The target is superoxide dismutase, or possibly one domain of it: MAEKWETKDKLKPKGLDGISDQQIEYHFETHYKGYVNKLNEIWERLPNADRSKANQNYSELRELKLEETFNYDGALLHELYFESLANVKAQVPEFVKKQIEKDFGSYEKWVEDFKATGIAFRGWSLLVFDLNTGKLRNIGADAHNMNGIWNAIVILALDVYEHAYYTDYGAKRAPYLDAFMRNVKWDVVEKRLRQAIKAYEAFKS

The starting binder is a nanobody (VHH), numbered sequentially along its chain: QVQLQESGGGLVQPGGSLRLSCAASGTIRPLLVMGWYRQAPGKERELVASINLYGSTFYAESVEGRFTISRDNVKNTLYLQMNSLKPEDTAMYYCRDEDGSSWGQGTQVTVSS

Co-folded model of the target and the binder:
Amino acid sequence: MAEKWETKDKLKPKGLDGISDQQIEYHFETHYKGYVNKLNEIWERLPNADRSKANQNYSELRELKLEETFNYDGALLHELYFESLANVKAQVPEFVKKQIEKDFGSYEKWVEDFKATGIAFRGWSLLVFDLNTGKLRNIGADAHNMNGIWNAIVILALDVYEHAYYTDYGAKRAPYLDAFMRNVKWDVVEKRLRQAIKAYEAFKS
Amino acid sequence: QVQLQESGGGLVQPGGSLRLSCAASGTIRPLLVMGWYRQAPGKERELVASINLYGSTFYAESVEGRFTISRDNVKNTLYLQMNSLKPEDTAMYYCRDEDGSSWGQGTQVTVSS
């Protein structure tokens, strides 16, 4: 039985501050569900790809494996993105704030770097916990499956593909980044950070 | 490199219909998400409709019920059936590969009596 990724309809946010329900509907229903459906299609086909014809230029196996990570990370990162959004005016928990201050110097320096990374890259600005060093990092990605650090856990994902904001802001990315920050569910971020630190303690032992 | 070519624009009277087409080339596999955008003179480009490879669609409120987006995944071609056209639909219409960010050159739609 082929492996299957389930669409998580409960993750669709509504009533956000500065991100319209129409923008969310477009983003969730066409893009996120597209990645999930494509990933499942790839997983149906991948067992039967002809391994004897593998080559670096163009082969069915190469195509399926490249598209596998693009759609896997497309689905996963969008789930992480949507799960972290609500208009709840959350305060940054002390636990999260202290870790950010430790690794970036201040919360304000982190936010500046996180948003600047969102300007500098075509796909994502990611706050990750690096299991190799036990530190938070901001990383930019030009596509769902590019620029990641191996053994890093995504704590907060900011989608900067134009499909994330174009219906509200057109080409104006900066006001979208401000709107994103106003809608962060910081309890979700804290849970991810605590899980990542727990994984790090197990990883290094 | 994906290349997009729109066609099917023209001059039409209010209440009329047009069917826009967009041929995608430079790729052998169907694009995951494609969309139609429009730009009227002096205005910003806006999303009109979008469709993914699996048939999920989105429509701007201004066109819902009047426009229908569709695609032929074998021909790698995107369509926009525009019915009950109004003067405010006058714009340059662009096809887009939504994830690759490629744009077509556009096709002009003019709705006037």
């Amino acid at each position: 039985m082929a492996e299957k990724w389930e669409t998580k309809d409960k993750l669709k946010p509504k009533g956000l501050d500065g991100i319209s329900d129409q923008q969310i509907e477009y983003h969730f229903e066409t893009h996120y569900k597209g990645y999930v459906n494509k990933l499942n299609e790839i997983w149906e086909r991948l067992p039967n790809a002809d391994r004897s014809k593998a080559n670096q230029n163009y082969s069915e196996l190469r195509e399926l494996k490249l598209e596998e990570t693009f759609n896997y990370d497309g689905a996963l990162l969008h789930e992480l993105y949507f799960e972290s959004l609500a208009n709840v005016k959350a305060q940054v928990p002390e636990f999260v704030k202290k870790q950010i201050e430790k690794d970036f110097g201040s919360y304000e320096k982190w936010v500046e770097d996180f948003k600047a990374t969102g300007i500098a890259f075509r796909g994502w600005s990611l706050l990750v916990f690096d299991l190799n060093t036990g530190k938070l990092r901001n990383i930019g990605a030009d596509a769902h499956n590019m620029n990641g650090i191996w053994n890093a856990i995504v704590i907060l994902a900011l989608d900067v593909y134009e499909h994330a904001y174009y219906t509200d802001y057109g080409a104006k990315r900066a006001p979208y980044l401000d709107a994103f920050m106003r809608n962060v569910k910081w309890d979700v971020v804290e849970k991810r950070l605590r899980q990542a630190i727990k994984a790090y303690e197990a990883f290094k032992s | 490199q994906v290349q997009l070519q729109e066609s099917g624009g023209g001059l039409v009277q209010p209440g009329g219909s047009l069917r826009l087409s967009c041929a995608a080339s430079g790729t052998i596999r169907p694009l995951l998400v494609m969309g139609w955008y429009r730009q009227a003179p002096g205005k910003e480009r806006e999303l009109v409709a979008s469709i993914n490879l699996y048939g999920s669609t989105f429509y701007a409120e201004s066109v819902e019920g009047r426009f229908t987006i569709s695609r032929d995944n074998v021909k790698n071609t995107l369509y926009l059936q525009m019915n009950s056209l109004k003067p405010e639909d006058t714009a340059m219409y662009y096809c887009r590969d939504e994830d690759g960010s490629s744009w077509g050159q556009g096709t002009q739609v003019t709705v006037s009596s």

The site is a helical surface covering much of target residues 22 to 41, together with E63, E162, H163, Y166 and T167. The binder meets it with all three CDR loops and with framework residues Y37 and L47. Every structure and outcome here is computed rather than measured. Each trial is compared with the parent sequence, the best design up to that point.

Trial 1 makes three edits: L to R at position 32 in CDR1, and L to F at position 53 and Y to G at position 54 in CDR2. L32 rests on target G34 and Y35, and L53 grazes target K38. Y54 lies against target N37 and K38, hydrogen bonding to the K38 backbone and to E41. The variant is predicted to be a much weaker binder, with no reliable placement on the target. Losing the tyrosine and charging a nonpolar contact could both be costly.

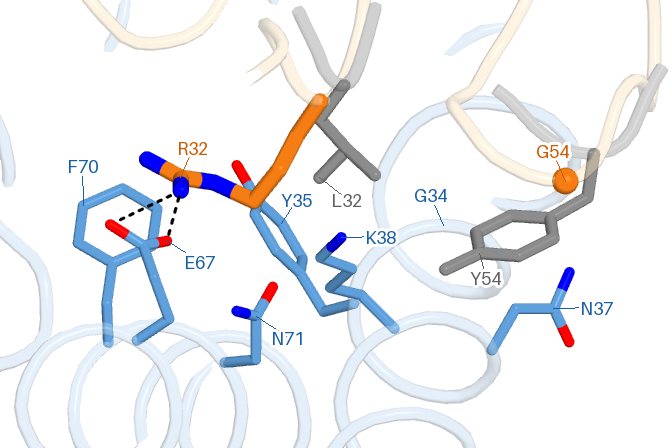
L to R at position 32 and Y to G at position 54 near target G34, Y35, N37 and K38, with old side chains gray, new ones orange and target residues blue. In every panel, a dashed line is a polar contact in that particular model; some don't hold up in repeat predictions, and the text doesn't count them.

Trial 2 changes S to H at position 50, N to T at position 52 and Y to E at position 54. In this stretch of CDR2, S50 touches target Y26, N52 sits against target T30 and hydrogen bonds to its backbone, and Y54 reaches target E41. Binding is predicted to be strongly disfavoured, and no dependable complex emerges. A glutamate might repel target E41, but the three effects cannot be separated.

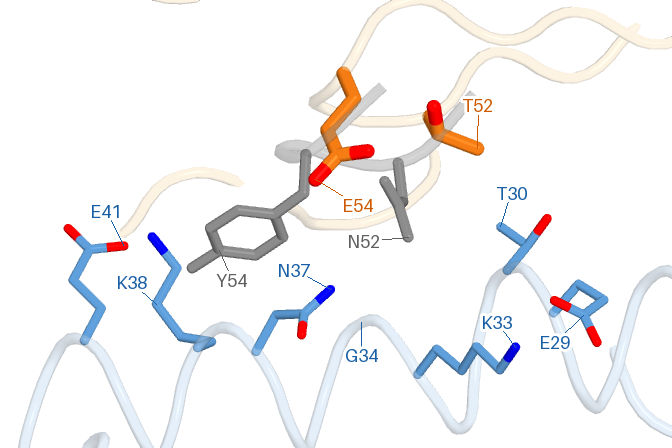
Y to E at position 54 and N to T at position 52, with target T30, N37, K38 and E41.

Trial 3 changes only N to H at position 52, replacing the amide bonded to the target T30 backbone. The computed verdict is very unfavourable, with no convincing bound arrangement. Histidine can form hydrogen bonds, but its ring probably cannot match asparagine's geometry here.

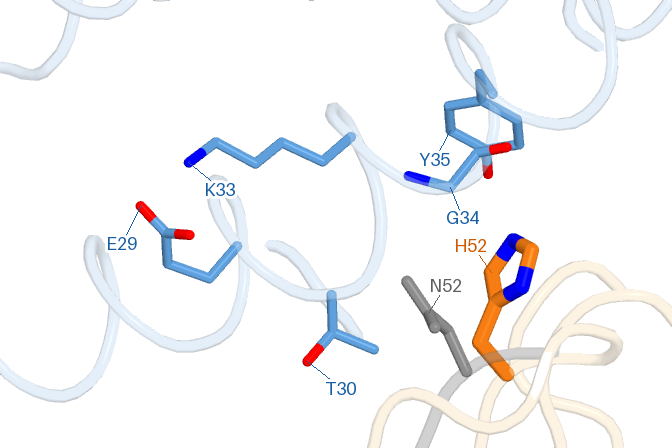
N to H at position 52 beside target T30, K33 and G34.

Trial 4 changes L to I at position 31, a CDR1 residue with no lasting target contact. The variant is predicted to bind about as well as the parent sequence, which is kept. Isoleucine also stays clear of the target, which likely explains the tolerance. Elsewhere, binder F58 gains contact with target E25 and binder W103 with target Y166, while binder D99 stops packing against target Y35.

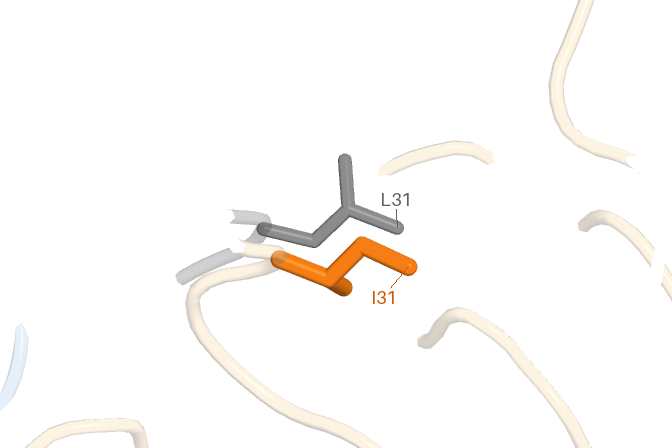
L to I at position 31, with no target residue near enough to draw.

Trial 5 changes S to N at position 56 in CDR2, where serine only brushes target E29 and T30. Binding is predicted to be favoured, and the variant becomes the parent sequence. N56 lies against target K33, and binder F58 adds target E25, although binder Y54 loses its bond to the target K38 backbone. The longer polar side chain seems to reach a surface that serine misses.

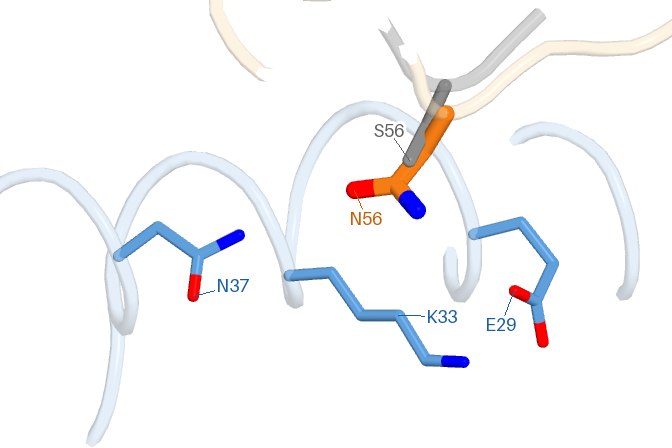
S to N at position 56 among target E29, K33 and N37.

Trial 6 changes N to L at position 52, again replacing the partner of target T30. The predicted effect is very unfavourable, and the binder finds no trustworthy placement. Leucine is close to asparagine in shape but has no hydrogen bonding side chain, suggesting that filling the space is not enough.

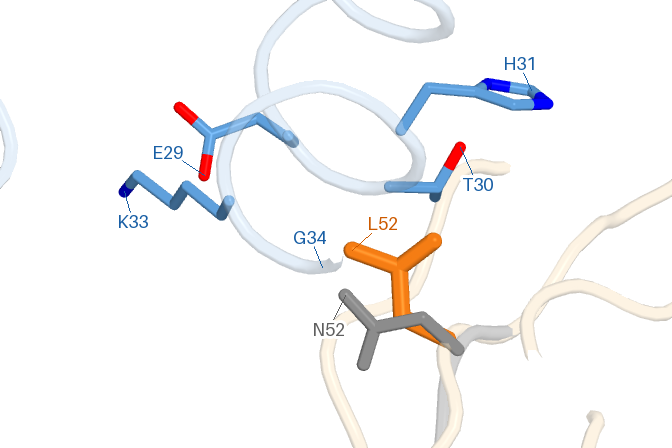
N to L at position 52, laid onto the earlier design's pose, near target T30, H31 and G34.

Trial 7 changes L to E at position 32, where leucine covers target G34 and Y35. The variant is expected to bind much more weakly. Glutamate gives up that packing and only skims target K38, and binder D99 loses its hydrogen bond to target Y35. A carboxylate is probably a poor cover for a glycine and an aromatic ring.

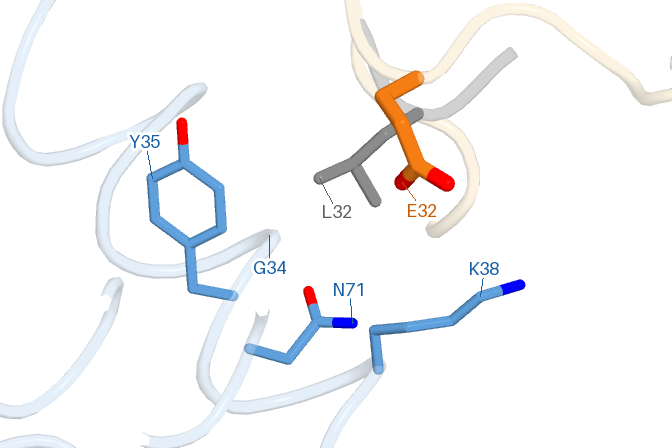
L to E at position 32 near target G34, Y35 and K38.

Trial 8 changes L to R at position 32, placing the opposite charge over target G34 and Y35. Binding is predicted to be strongly disfavoured. Arginine both touches and hydrogen bonds to target Y35, but the G34 contact goes, as does binder D99's bond to Y35. With both charges faring badly, this spot appears to prefer a nonpolar side chain.

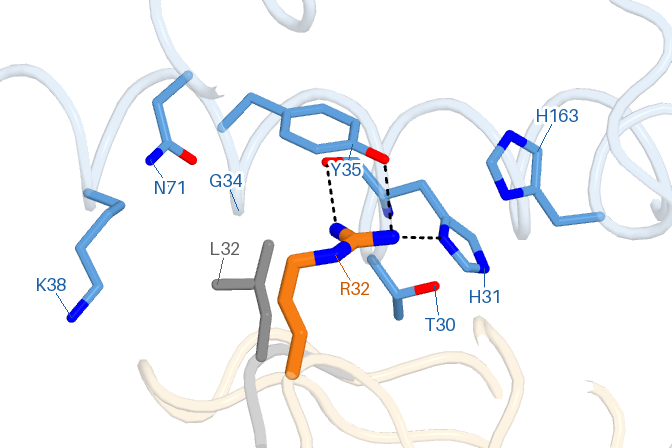
L to R at position 32 near target H31, G34, Y35 and K38.

Trial 9 changes V to I at position 33 in CDR1, N to S at position 56 and G to Y at position 100 in CDR3. V33 sits on target T30 and H31, N56 touches target K33, and G100 has no stable contact. The computed verdict is unfavourable. I33 keeps valine's partners, S56 loses target K33, and Y100 just grazes target F70, which binder D99 now touches. Undoing the gain at position 56 plausibly explains part of the decline.

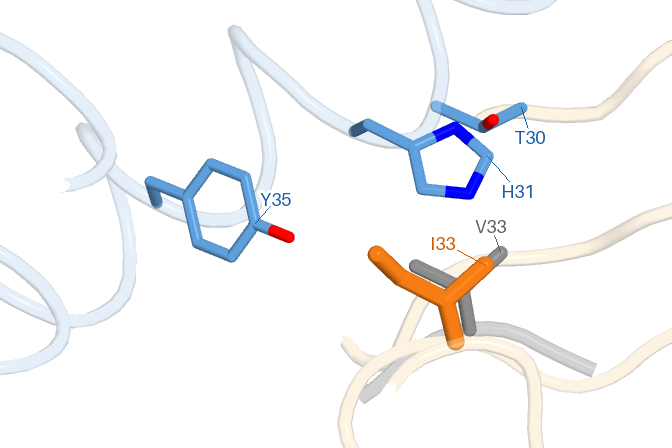
V to I at position 33 beside target T30, H31 and Y35.

Trial 10 changes R to Y at position 96, the CDR3 residue that forms a salt bridge with target E162. The variant is predicted to be a much weaker binder and has no reliable docked structure. Tyrosine cannot pair charges with glutamate, and its rigid ring may also fit poorly.

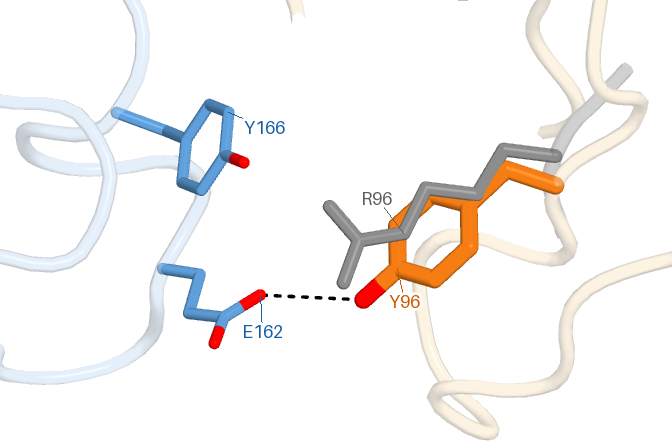
R to Y at position 96 near target E162 and Y166.

Trial 11 changes S to D at position 50, against target Y26. Binding is expected to be strongly disfavoured, and no credible complex forms. Burying a charge beside the aromatic ring would strip it of water, a likely source of the penalty.

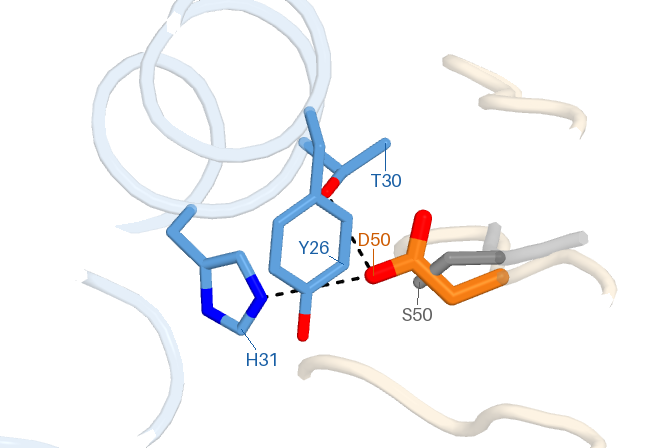
S to D at position 50 beside target Y26, T30 and H31.

Trial 12 changes F to L at position 58 in CDR2, where the ring lies across target Q22, E25 and Y26. The predicted effect is very unfavourable, with the binder's placement left uncertain. Leucine keeps the nonpolar character, so its shape may be the difficulty, but there are no dependable contacts to confirm this.

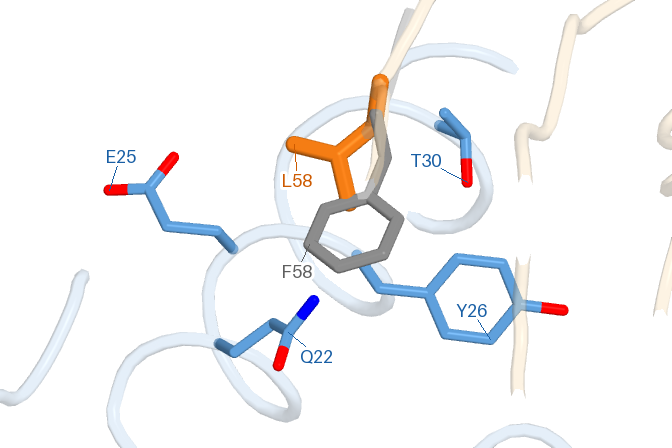
F to L at position 58 near target Q22, E25, Y26 and T30.

Trial 13 changes N to A at position 52, trimming the contact with target T30 to a methyl group. The variant is predicted to bind much more weakly and lacks a convincing bound structure. Small, nonpolar and ring-bearing replacements have now all fared badly, pointing to the amide's backbone hydrogen bond as the likely requirement.

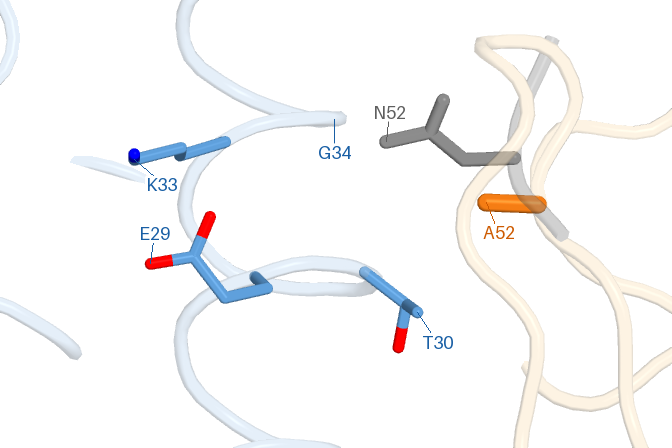
A close-up of N to A at position 52 with target E29, T30, K33 and G34.

Trial 14 changes R to K at position 96, keeping a positive charge opposite target E162. Binding is predicted to be disfavoured. Lysine only brushes E162 and forms no salt bridge, although binder Y54 regains its bond to the target K38 backbone. In these surroundings, the charge pair seems to need arginine's reach and broad tip.

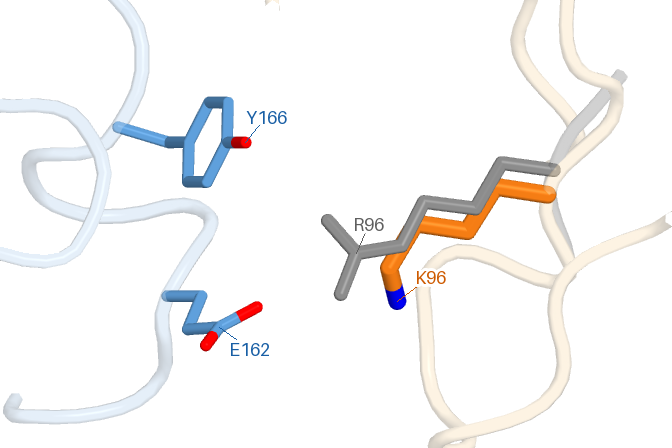
R to K at position 96 near target E162 and Y166.

Trial 15 changes S to A at position 50, removing a hydroxyl next to target Y26. The computed verdict is favourable, and this becomes the parent sequence. Alanine keeps the same partner, so the contacts alone do not explain the gain. Taken with the aspartate result, it suggests that a small nonpolar group is easiest to bury here.

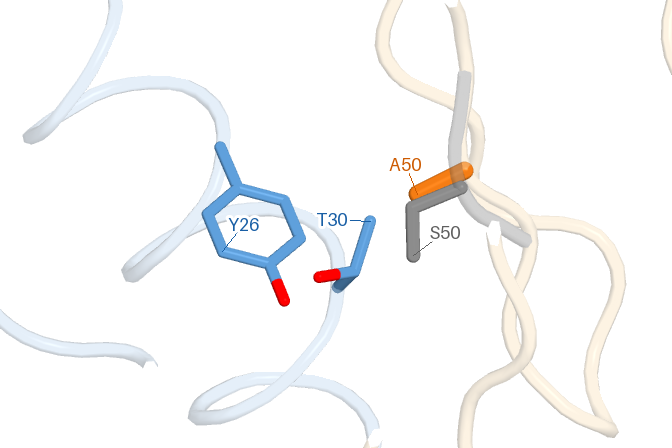
S to A at position 50 beside target Y26 and T30.

Trial 16 changes F to V at position 58, R to I at position 96 and G to F at position 100. F58 covers target Q22, E25 and Y26, R96 pairs with target E162, and G100 makes no regular contact. The variant is predicted to be the stronger binder, and all three edits enter the parent sequence.

V58 now touches target E25, Y26, E29 and T30. I96 loses the salt bridge and merely grazes target Y26, while F100 settles against target Y26, E162, H163 and Y166. Binder V33 gains target Y26, binder Y54 gains target G34, and binder Y37 hydrogen bonds to target T167, while binder E98 loses its bond to target Y26. Aromatic packing may replace the charge pair, perhaps in room vacated by arginine, but no single edit can be credited.

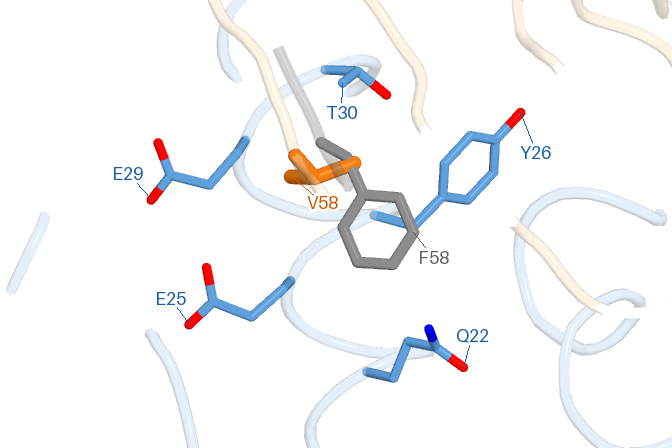
F to V at position 58 near target E25, Y26, E29 and T30.

Trial 17 changes V to I at position 33, where valine now touches target Y26, T30 and H31. Binding is predicted to be disfavoured. Isoleucine keeps T30 and H31 but loses Y26, and binder Y54 leaves target G34. New contacts, from binder L32 to target K38 and a backbone hydrogen bond from binder E98 to target H31, apparently do not compensate. The extra carbon may nudge a close fit out of register.

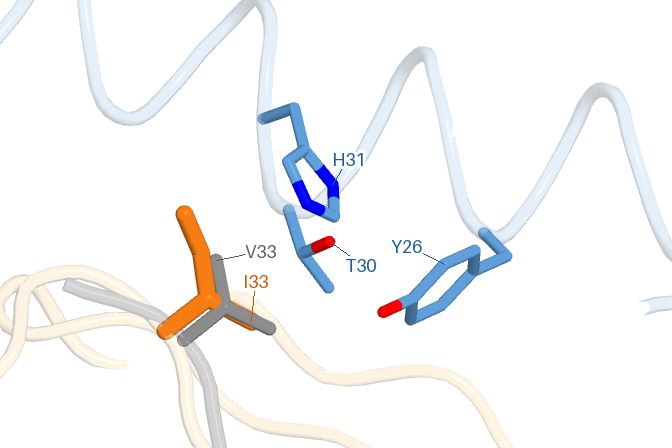
V to I at position 33 beside target Y26, T30 and H31.

Trial 18 changes A to S at position 50, N to S at position 56 and V to F at position 58, restoring the original CDR2. A50 touches target Y26, N56 target K33, and V58 target E25, Y26, E29 and T30. The predicted effect is very unfavourable.

S50 keeps target Y26, S56 trades target K33 for a hydrogen bond to the target E29 backbone, and F58 returns to target Q22, E25 and Y26. Binder R29 loses its salt bridge to target E63, binder V33 loses target Y26, and binder Y54 loses target G34. Since I96 and F100 remain, the CDR2 edits evidently matter as a group.

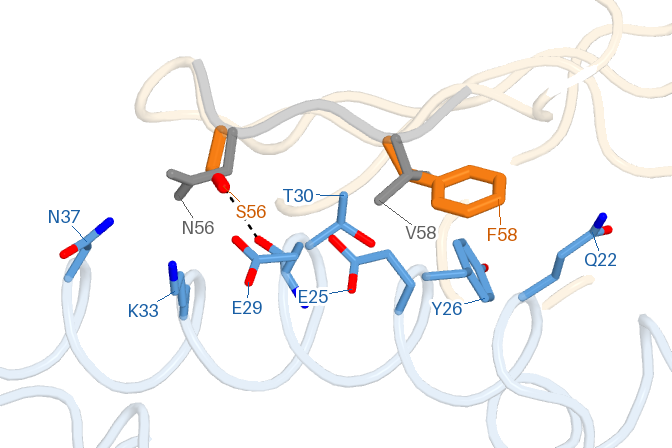
V to F at position 58 and N to S at position 56, with target Q22, E25, Y26, E29 and K33.

The best design comes from trial 16 and carries A50, N56, V58, I96 and F100. It is predicted to bind far better than the start, through a confidently modelled interface: QVQLQESGGGLVQPGGSLRLSCAASGTIRPLLVMGWYRQAPGKERELVAAINLYGNTVYAESVEGRFTISRDNVKNTLYLQMNSLKPEDTAMYYCIDEDFSSWGQGTQVTVSS

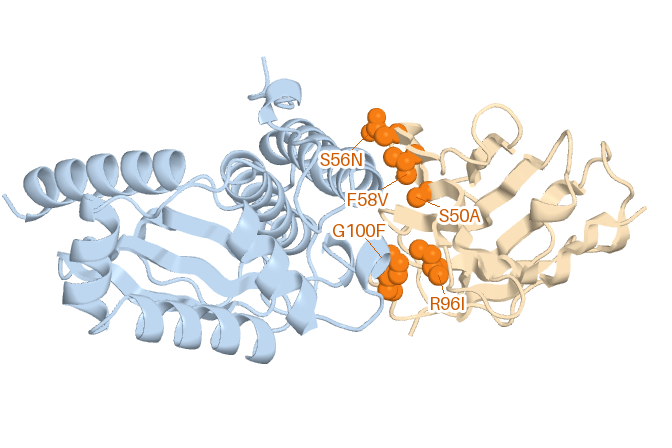
The final complex, with the target pale blue, the binder pale orange and side chains that differ from the start as orange spheres.

The predictions favour close nonpolar packing around target Y26, supplied by binder V33, L47, A50, V58 and F100. The binder's F100 also reaches target E162, H163 and Y166, with binder Y37 and W103 joining it on Y166. Position 32 suits leucine over target G34 and Y35. Polar contacts need the right geometry: asparagine at position 52 for the target T30 backbone, and asparagine at position 56 to reach target K33. Binder Y54 and R29 retain their links to target E41 and E63, though neither is tested alone.

The predictions argue against either charge at position 32, aspartate at position 50, extra bulk at position 33 and replacing N52. Positions 58, 96 and 100 are best treated as a set, since the lone edits tried at 58 and 96 lower predicted binding, whereas V58, I96 and F100 together raise it.